# Side-chain requirements at a nanobody interface with a TF-B3 domain-containing protein

The target is a TF-B3 domain-containing protein from *Rubroshorea leprosula*.

Target sequence: MAAIFEHRKIESNDLGNDELKFPVDAILTNLSPEDHSNLSSGKSPELVVKDDQGGTHRLTIKNQSGKICFTYGWKKFINEKAIKKNDEISLYREDNHFDPGAQCTYRIEVKKAKRDR

Starting nanobody, numbered sequentially along the chain: DVQLVESGGGLVQPGGSLRLSCAASGDTSRIFLMGWYRQAPGKQRELVATINNGGKTNYADSVKGRFTISRDNAKNTVYLQMNSLRPEDTAVYYCNAPVAIGEYEVIFYWGQGTLVTVSS

A model of the two together, with the target as the first chain:
């Protein structure tokens, strides 16, 4: 399992814009070959992303004029996980050695920030 | 302002080998990844292999064990050694280099393509 990014702190814009931007080096280096190819060709692939509680989420990744973002599905994910400012997310690519030819899947972890009292 | 020039395509019999080259020139300082794609007639373009500046490679399942990507960092050149070629490897092969223009912004550059034909 390869990390795409770890401990990405959620900022106000990530919540308000319904998009999550990625560092381009990390995301392009670590996407599956199929997702990389689709994104580089101007398509918006849907990633199958598993969470640490057994849920599966479908998040669209899009190249918007050179900015690579989660777009469709991101707001739903925020709401389902009650993600707030200063929470952290980590994204990983899973290996597909169990079922050759199957679509690559990803894993997302959410770390809730401690809140002031 | 990056130019990519492919070479090494040609006609080869099944089971044969070819080596493709892609030379990058221009403002190459922000290249962090280079790769090969291919497009067969009537099919969508697909990724074949990538290599980053540190030498980490990634391959499509269809070419693992037969193709090897490598890089000469001093020349900003990547190579694709293609062994055990099959008719289904017939395609135009394109070089690609995503270039970071900031932490969150990328431009993709493509070469012109080089034709590989595998036929008896």
């Amino acid at each position: 399992m390869a990390a795409i990014f770890e401990h990405r702190k959620i900022e106000s814009n990530d919540l308000g814009n319904d998009e999550l931007k990625f560092p381009v080096d990390a995301i392009l280096t670590n996407l599956s070959p199929e997702d990389h190819s689709n994104l580089s060709s101007g398509k918006s692939p849907e990633l199958v992303v598993k969470d640490d509680q057994g849920g599966t989420h479908r998040l669209t990744i899009k190249n918007q004029s050179g900015k690579i973002c989660f777009t469709y599905g991101w707001k739903k994910f925020i709401n389902e996980k009650a993600i707030k400012k200063n929470d952290e997310i980590s994204l990983y690519r899973e290996d597909n050695h169990f079922d050759p030819g199957a679509q690559c899947t990803y894993r997302i972890e959410v770390k809730k920030a401690k809140r002031d009292r | 302002d990056v130019q990519l020039v492919e070479s090494g395509g040609g006609l080869v019999q099944p089971g044969g080998s070819l080596r493709l080259s892609c030379a990058a020139s221009g403002d190459t300082s922000r290249i962090f990844l280079m790769g090969w794609y291919r497009q067969a007639p009537g099919k969508q373009r697909e990724l074949v292999a990538t290599i980053n500046n540190g030498g980490k490679t990634n391959y499509a399942d269809s070419v693992k064990g037969r193709f090897t990507i490598s890089r000469d960092n001093a020349k900003n050149t990547v190579y694709l050694q293609m062994n055990s070629l099959r008719p289904e490897d017939t395609a135009v092969y394109y070089c690609n280099a995503p270039v970071a223009i900031g932490e969150y912004e990328v431009i993709f550059y493509w070469g012109q393509g080089t034709l590989v034909t595998v036929s008896s």

All structures and outcomes described here are computational predictions, and none is a laboratory measurement.

## Binder loops facing target Leu28 and Thr29

The first candidate combines Asn52 to Ser in CDR2 with Phe108 to Tyr in CDR3, and its predicted target engagement is reduced relative to the parent, the best design so far. In the parent, Asn52 grazes target Thr29, while Phe108 rests against target Leu28 and Ser40. The variant cannot be placed with confidence, so its contacts offer no explanation.

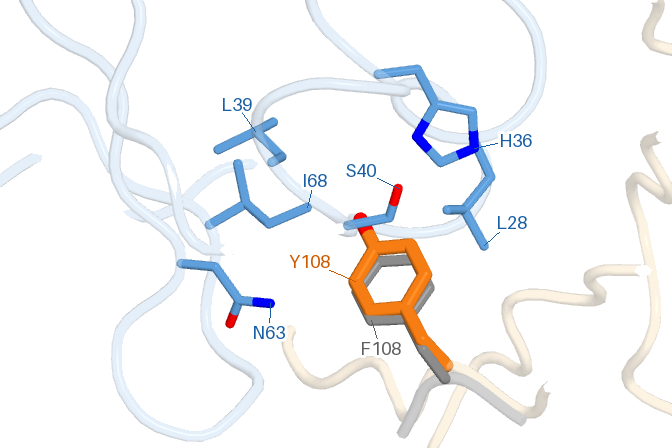
Phe108 to Tyr near target Leu28, His36 and Ser40, with the old side chain in gray, the new one in orange and target residues in blue. Dashes in these pictures mark polar contacts in a single prediction; the text goes by what most predictions agree on, which may be fewer bonds.

With Phe32 to Leu in CDR1 and Phe108 to Ile, predicted affinity is compromised. Phe32 normally covers target Val24, Asp25 and Leu28, and the variant has no reliable pose. Both mutations trade an aromatic ring for a smaller aliphatic group, which may leave the surface around Leu28 poorly covered.

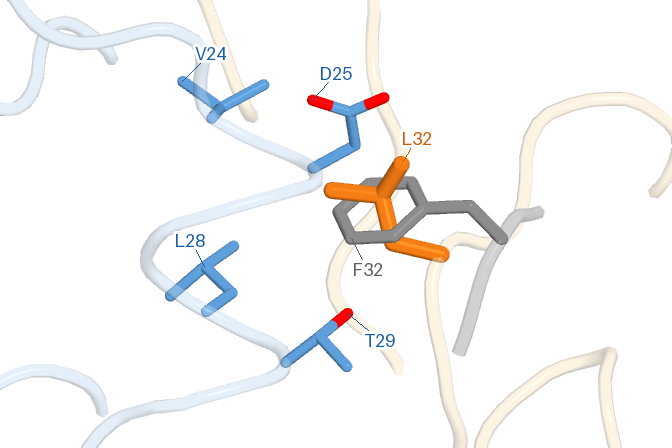
Phe32 to Leu beside target Val24, Asp25, Leu28 and Thr29.

The candidate carrying Asn58 to Asp in CDR2 and Pro98 to Ala in CDR3 is predicted to bind far better. Asn58 only brushes target Leu31, Pro33 and Arg93, whereas Asp58 lies against Pro33 and forms a salt bridge with Arg93. Ala98 gives up the proline's contact with target Leu28. The new charge pair is a plausible source of the gain, although the two mutations are not separated. Both are carried forward.

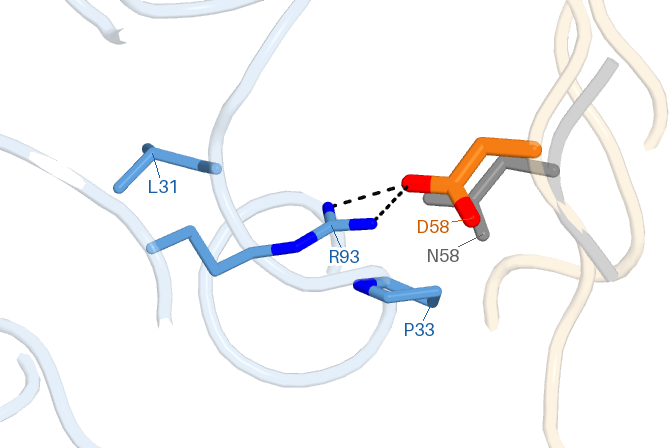
Asn58 to Asp among target Leu31, Pro33 and Arg93.

## The patch around target Val24 and its neighbours

The modelled effect of Phe32 to Leu with Val106 to Ile is a large reduction in engagement. In the parent, CDR3 residue Val106 contacts target Val24, Leu28 and Gly66 and shares a backbone hydrogen bond with Gly66. No dependable pose emerges. An extra carbon at 106 could crowd this close approach, but the loss of the Phe32 ring could equally be responsible.

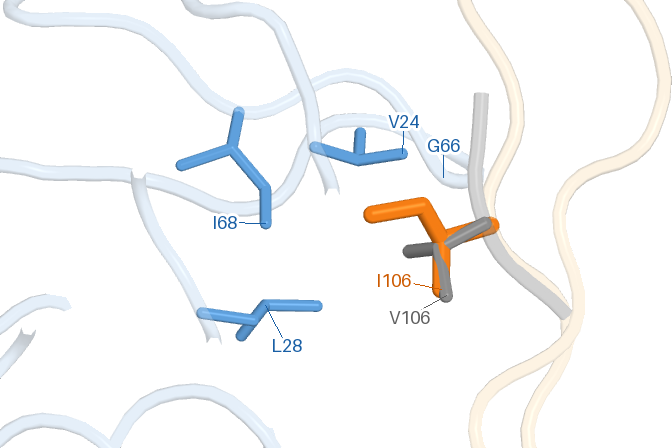
Val106 to Ile near target Val24, Leu28, Gly66 and Ile68, with the variant laid onto the parent's pose.

For Tyr104 to Gln with Val106 to Ser, predicted affinity falls sharply. The parent's Tyr104 lies across target Lys21, Phe22 and Pro23. The variant's placement is uncertain, but exchanging a ring and a hydrophobic branch for smaller polar groups probably strips CDR3 of much of its packing surface.

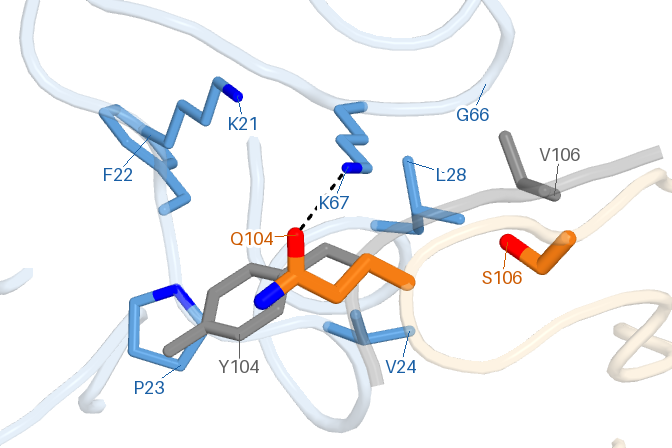
Tyr104 to Gln and Val106 to Ser beside target Lys21 to Val24, Leu28, Gly66 and Lys67.

The pairing of Asn52 to Ser with Gly102 to Thr is expected to bind better. Asn52, which in this parent sits against target Thr29, gives way to a serine that only skims it. In CDR3, Thr102 reaches lightly toward target Val24, where glycine had no stable contact. These small shifts do not explain the gain, although threonine may restrict the loop's flexibility. This candidate becomes the parent.

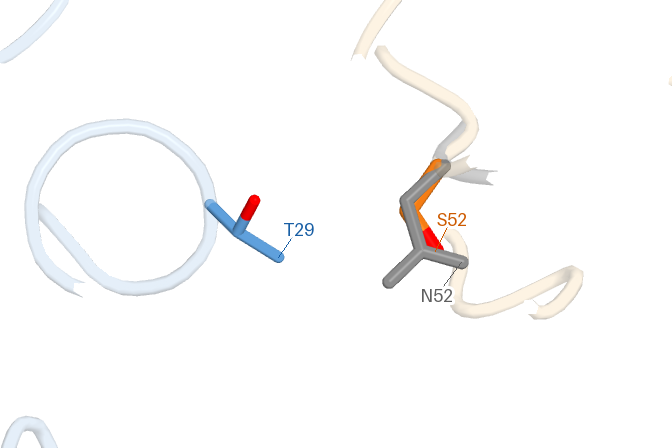
Asn52 to Ser next to target Thr29.

Glu103 to Asp with Phe108 to Lys greatly reduces predicted engagement. In the parent, Glu103 leans on target Pro23 and makes a backbone hydrogen bond with Val24, while Phe108 contacts Leu28. The variant lacks a credible pose. A charge beside leucine is a likely liability, though the shorter side chain at 103 may contribute.

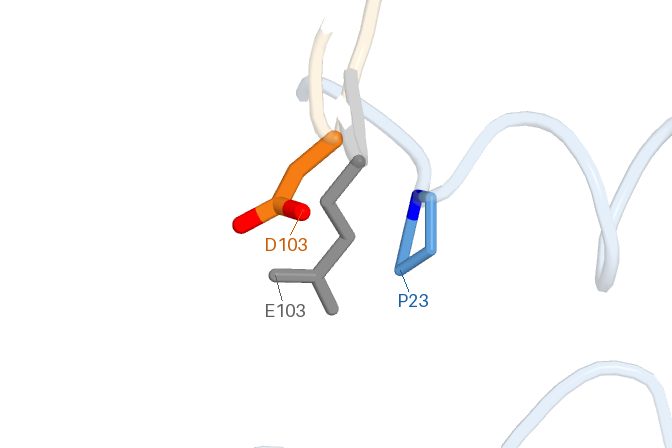
Glu103 to Asp beside target Pro23, with the variant superposed on the parent's pose.

## CDR1 against the target helix at Val24, Asp25 and Leu28

Phe32 to Val, made alone, severely compromises predicted affinity. Valine retains the contact with target Asp25 but loses Val24 and Leu28, and a new hydrogen bond from binder Lys56 to the backbone of target Thr29 does not compensate. The ring's reach to both hydrophobic residues therefore appears important.

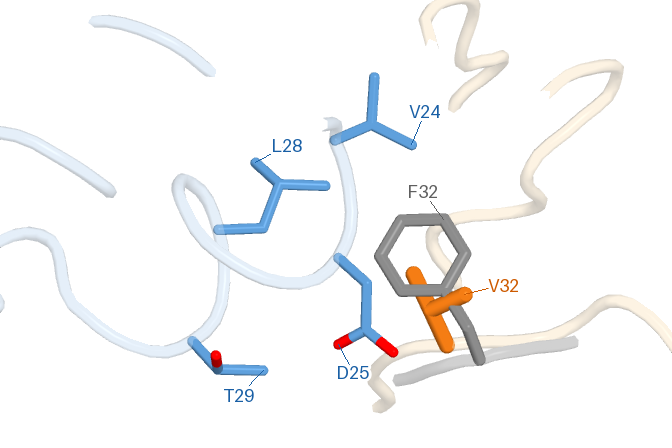
Phe32 to Val facing target Val24, Asp25, Leu28 and Thr29.

The variant with Phe32 to Tyr and Asp58 to Glu is predicted to bind far worse. Both mutations are conservative, yet the model finds no convincing pose. The added hydroxyl may fit poorly against target Val24, Asp25 and Leu28, or the longer acid may misalign with Arg93. This candidate cannot distinguish the two.

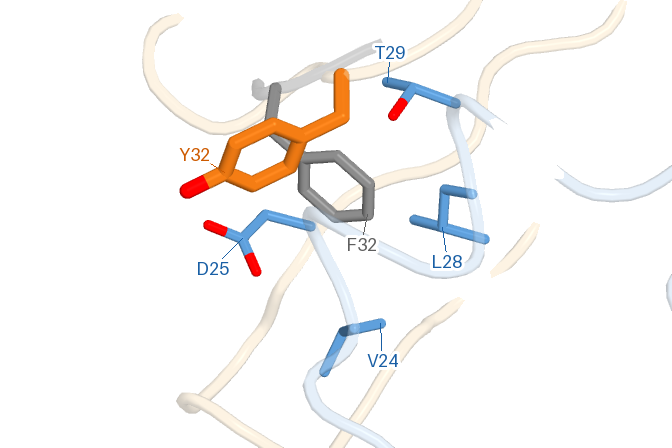
Phe32 to Tyr alongside target Val24, Asp25, Leu28 and Thr29.

Phe32 to Arg lowers computed engagement far below that of the parent. Arginine could in principle pair with target Asp25, but the complex has no trustworthy pose. A flexible, charged side chain is presumably a poor cover for Val24 and Leu28.

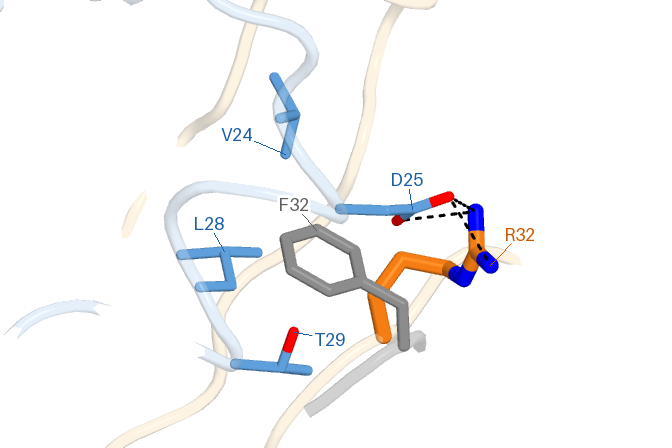
Phe32 to Arg near target Val24, Asp25, Leu28 and Thr29.

## CDR3 along the target loops at Lys21 and Gly66

With Glu103 to Phe and Tyr104 to Trp, predicted affinity is essentially unaltered, and the parent is retained. Phe103 keeps the contact with target Pro23 and the backbone hydrogen bond to Val24. Trp104 covers Lys21, Phe22 and Pro23 as tyrosine does. The acid at 103 thus seems dispensable, and a larger ring at 104 fits without evident benefit.

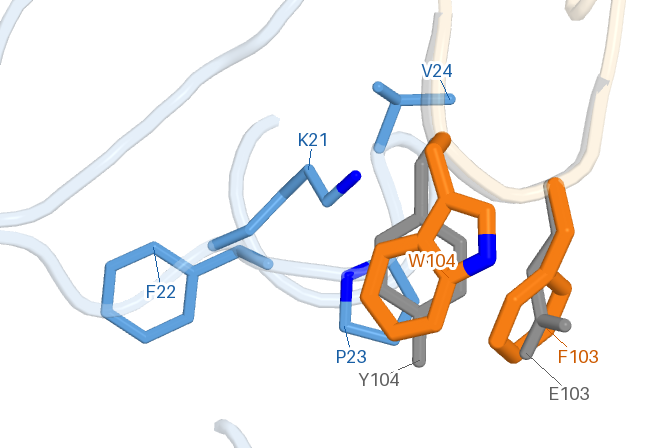
Glu103 to Phe and Tyr104 to Trp against target Lys21, Phe22, Pro23 and Val24.

The candidate with Lys56 to Thr in CDR2 and Glu105 to Gln in CDR3 is expected to bind about as well as the parent, which stays in place. Thr56 loses the lysine's hydrogen bond to target Asn30. Gln105 preserves the glutamate's contacts with target Gly66 and Lys67 and adds a hydrogen bond to the Ser65 backbone. Either the changes offset one another or neither matters much.

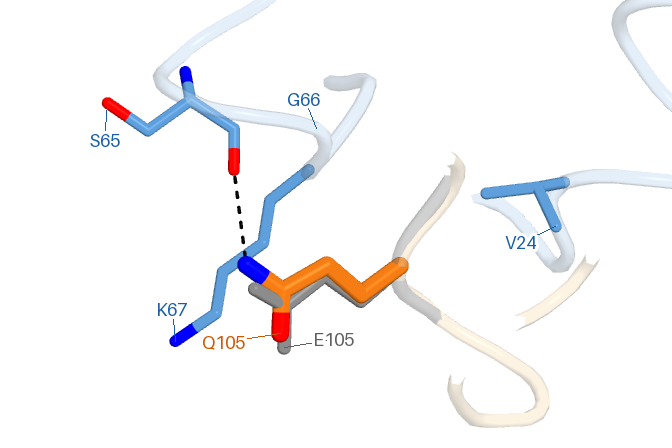
Glu105 to Gln near target Val24, Ser65, Gly66 and Lys67.

Leu33 to Ile in CDR1 with Glu105 to Asp reduces modelled engagement. Ile33 contacts target Leu28 and Thr29 as leucine does, while Asp105 forms a salt bridge with Lys67 but leaves Gly66. Elsewhere, framework Tyr37 loses its hydrogen bond to target His36, and binder Lys56 bonds to the Thr29 backbone while approaching the like charge of Arg93. These costs may outweigh the new salt bridge.

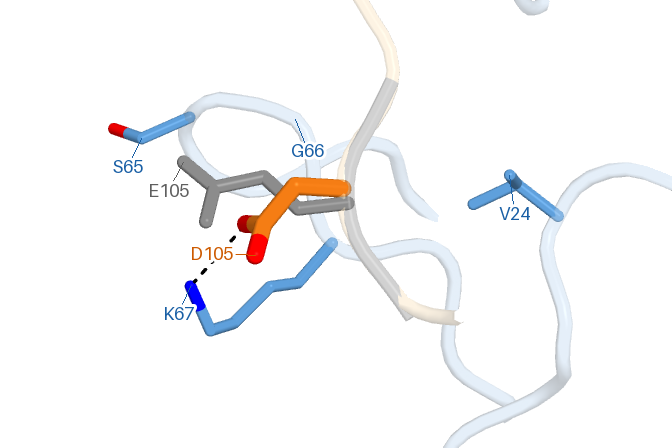
Glu105 to Asp near target Val24, Ser65, Gly66 and Lys67.

## The target surface from Val24 to Ser40

For Phe32 to Asp with Thr102 to Ser, predicted affinity is heavily compromised, and no pose is well supported. Thr102 has only a glancing contact with target Val24 to lose. Asp32 is the likelier cause, since it would remove the ring from Val24 and Leu28 and put a negative charge beside target Asp25.

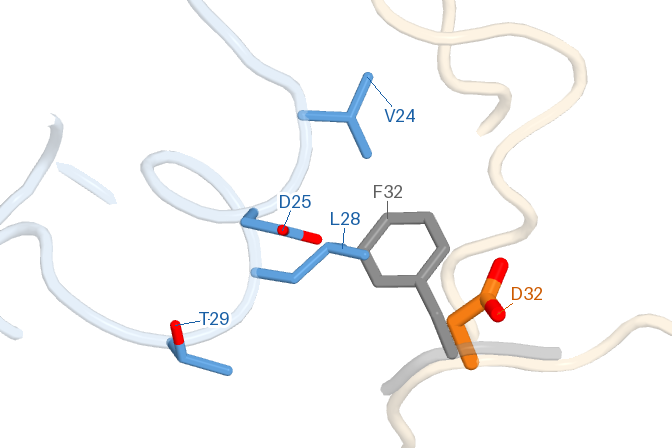
Phe32 to Asp beside target Val24, Asp25, Leu28 and Thr29.

The single mutation Phe108 to Tyr is predicted to bind better and is carried forward. Phenylalanine contacts target Leu28, whereas tyrosine rests on Ser40 and hydrogen bonds to His36. Binder Tyr37 loses its own bond to His36, and Leu33 loses Leu28, so the hydroxyl's new interaction appears to be worth this rearrangement. Ser52 and Tyr108 were unfavorable together in the first candidate, which lacked Asp58, Ala98 and Thr102. Their effect evidently depends on the rest of the binder.

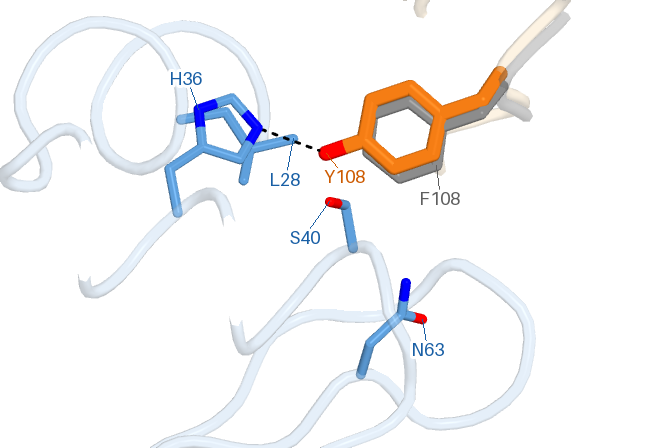
Phe108 to Tyr among target Leu28, His36, Ser40 and Asn63.

Leu33 to Lys causes a large drop in predicted engagement. The parent's Leu33 lies against target Thr29, and the variant cannot be positioned reliably. Although leucine's contact is modest, this site near Leu28 may be too enclosed to accommodate a charge.

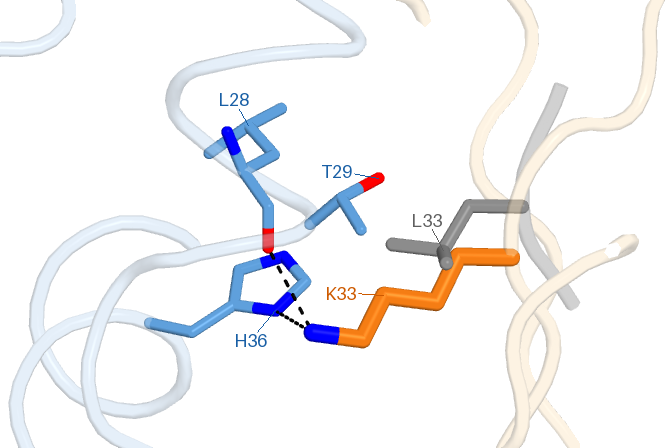
Leu33 to Lys near target Leu28, Thr29 and His36.

With Tyr108 to Ile, computed affinity declines. Isoleucine makes only faint contact with target Leu28 and gives up both the His36 hydrogen bond and the Ser40 contact. Binder Leu33 regains Leu28 and Tyr37 regains His36, but these do not make up the difference, which supports a specific role for the tyrosine.

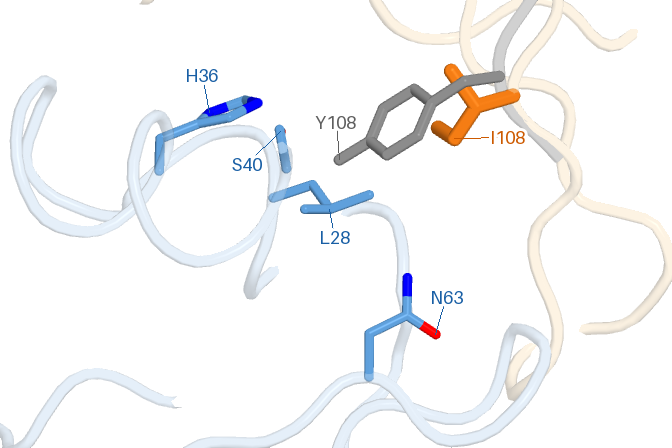
Tyr108 to Ile among target Leu28, His36, Ser40 and Asn63.

## CDR2 and the neighbouring binder loops

The variant with Asp58 to Ser and Tyr104 to Pro is expected to bind far worse. Ser58 loses the salt bridge and only brushes target Pro33 and Arg93. Pro104 leaves target Lys21, Phe22 and Pro23 for marginal contacts with Val24, Gly66 and Lys67. Binder Glu105 picks up Lys67, but Glu103 loses both Pro23 and its backbone bond to Val24, suggesting that proline distorts CDR3. Two sites are disrupted at once, so their shares are unknown.

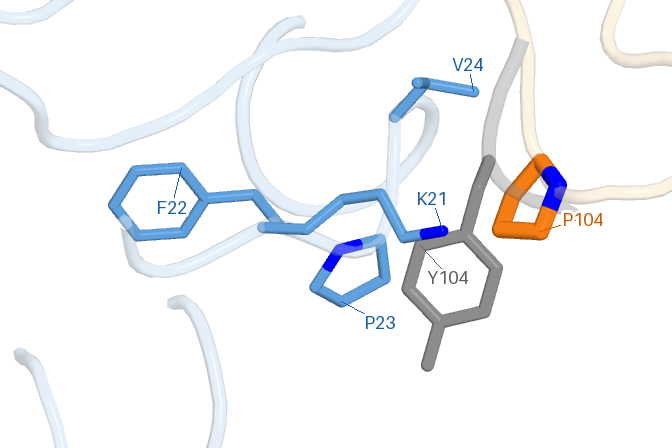
Tyr104 to Pro beside target Lys21, Phe22, Pro23 and Val24.

Leu33 to Tyr with Ser52 to Lys greatly reduces predicted engagement and yields no secure pose. Both parent residues face target Thr29, leucine closely and serine lightly. Two larger side chains may overcrowd that spot, and the lysine would add positive charge in the vicinity of target Arg93.

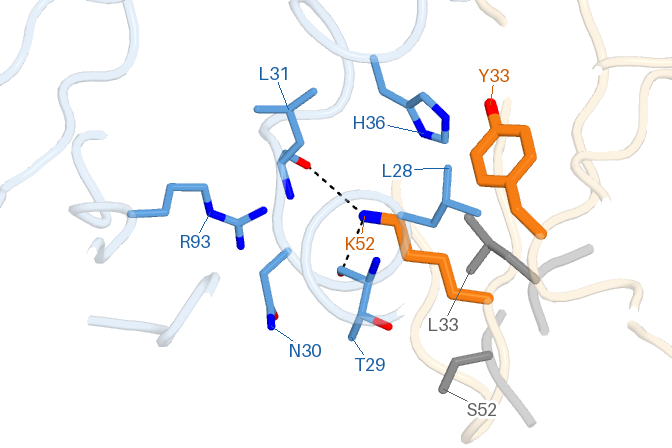
Leu33 to Tyr and Ser52 to Lys near target Leu28 to Leu31, His36 and Arg93.

## What the target favors in a binder

The best design overall carries Asn52 to Ser, Asn58 to Asp, Pro98 to Ala, Gly102 to Thr and Phe108 to Tyr. Its interface is modelled with confidence, and it is predicted to bind far better than the starting nanobody.

Final sequence: DVQLVESGGGLVQPGGSLRLSCAASGDTSRIFLMGWYRQAPGKQRELVATISNGGKTDYADSVKGRFTISRDNAKNTVYLQMNSLRPEDTAVYYCNAAVAITEYEVIYYWGQGTLVTVSS

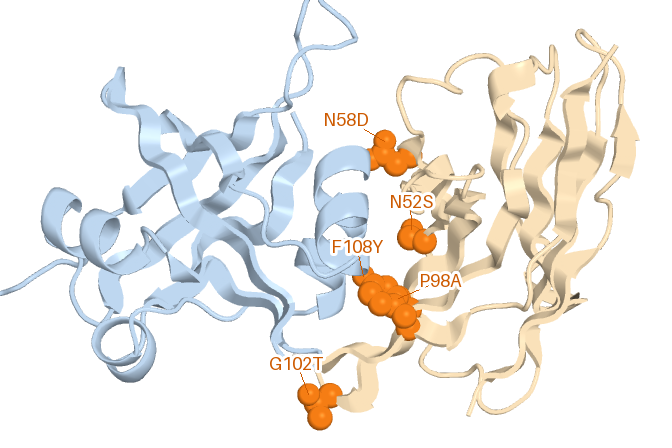
The whole final complex, with the target in pale blue, the binder in pale orange and the side chains that differ from the start as orange spheres.

The predictions favor hydrophobic cover for target Val24 and Leu28, supplied by binder Phe32 and Val106. Every candidate that replaces Phe32 fares worse, and the support for Val106 comes from paired mutations. They also favor a short acid at binder position 58 facing target Arg93, tyrosine at 108 reaching His36 and Ser40, and an aromatic ring at 104 over Lys21, Phe22 and Pro23. Binder Leu33 and a small residue at 52 suit the space around target Thr29.

Backbone hydrogen bonds from binder Glu103 and Val106 to target Val24 and Gly66 hold CDR3 in the model. Framework Tyr37 and Leu47, neither of them varied, engage the target helix from Pro33 to Ser40. Binder positions 56, 103 and 105 appear more tolerant of some side-chain changes.

The predictions argue against smaller or charged residues at 32 and against lysine at 33. With less certainty, they also disfavor lysine at 108, bulk at 33 and 52 together, and proline at 104. An added salt bridge is not favored in itself when the surrounding contacts suffer.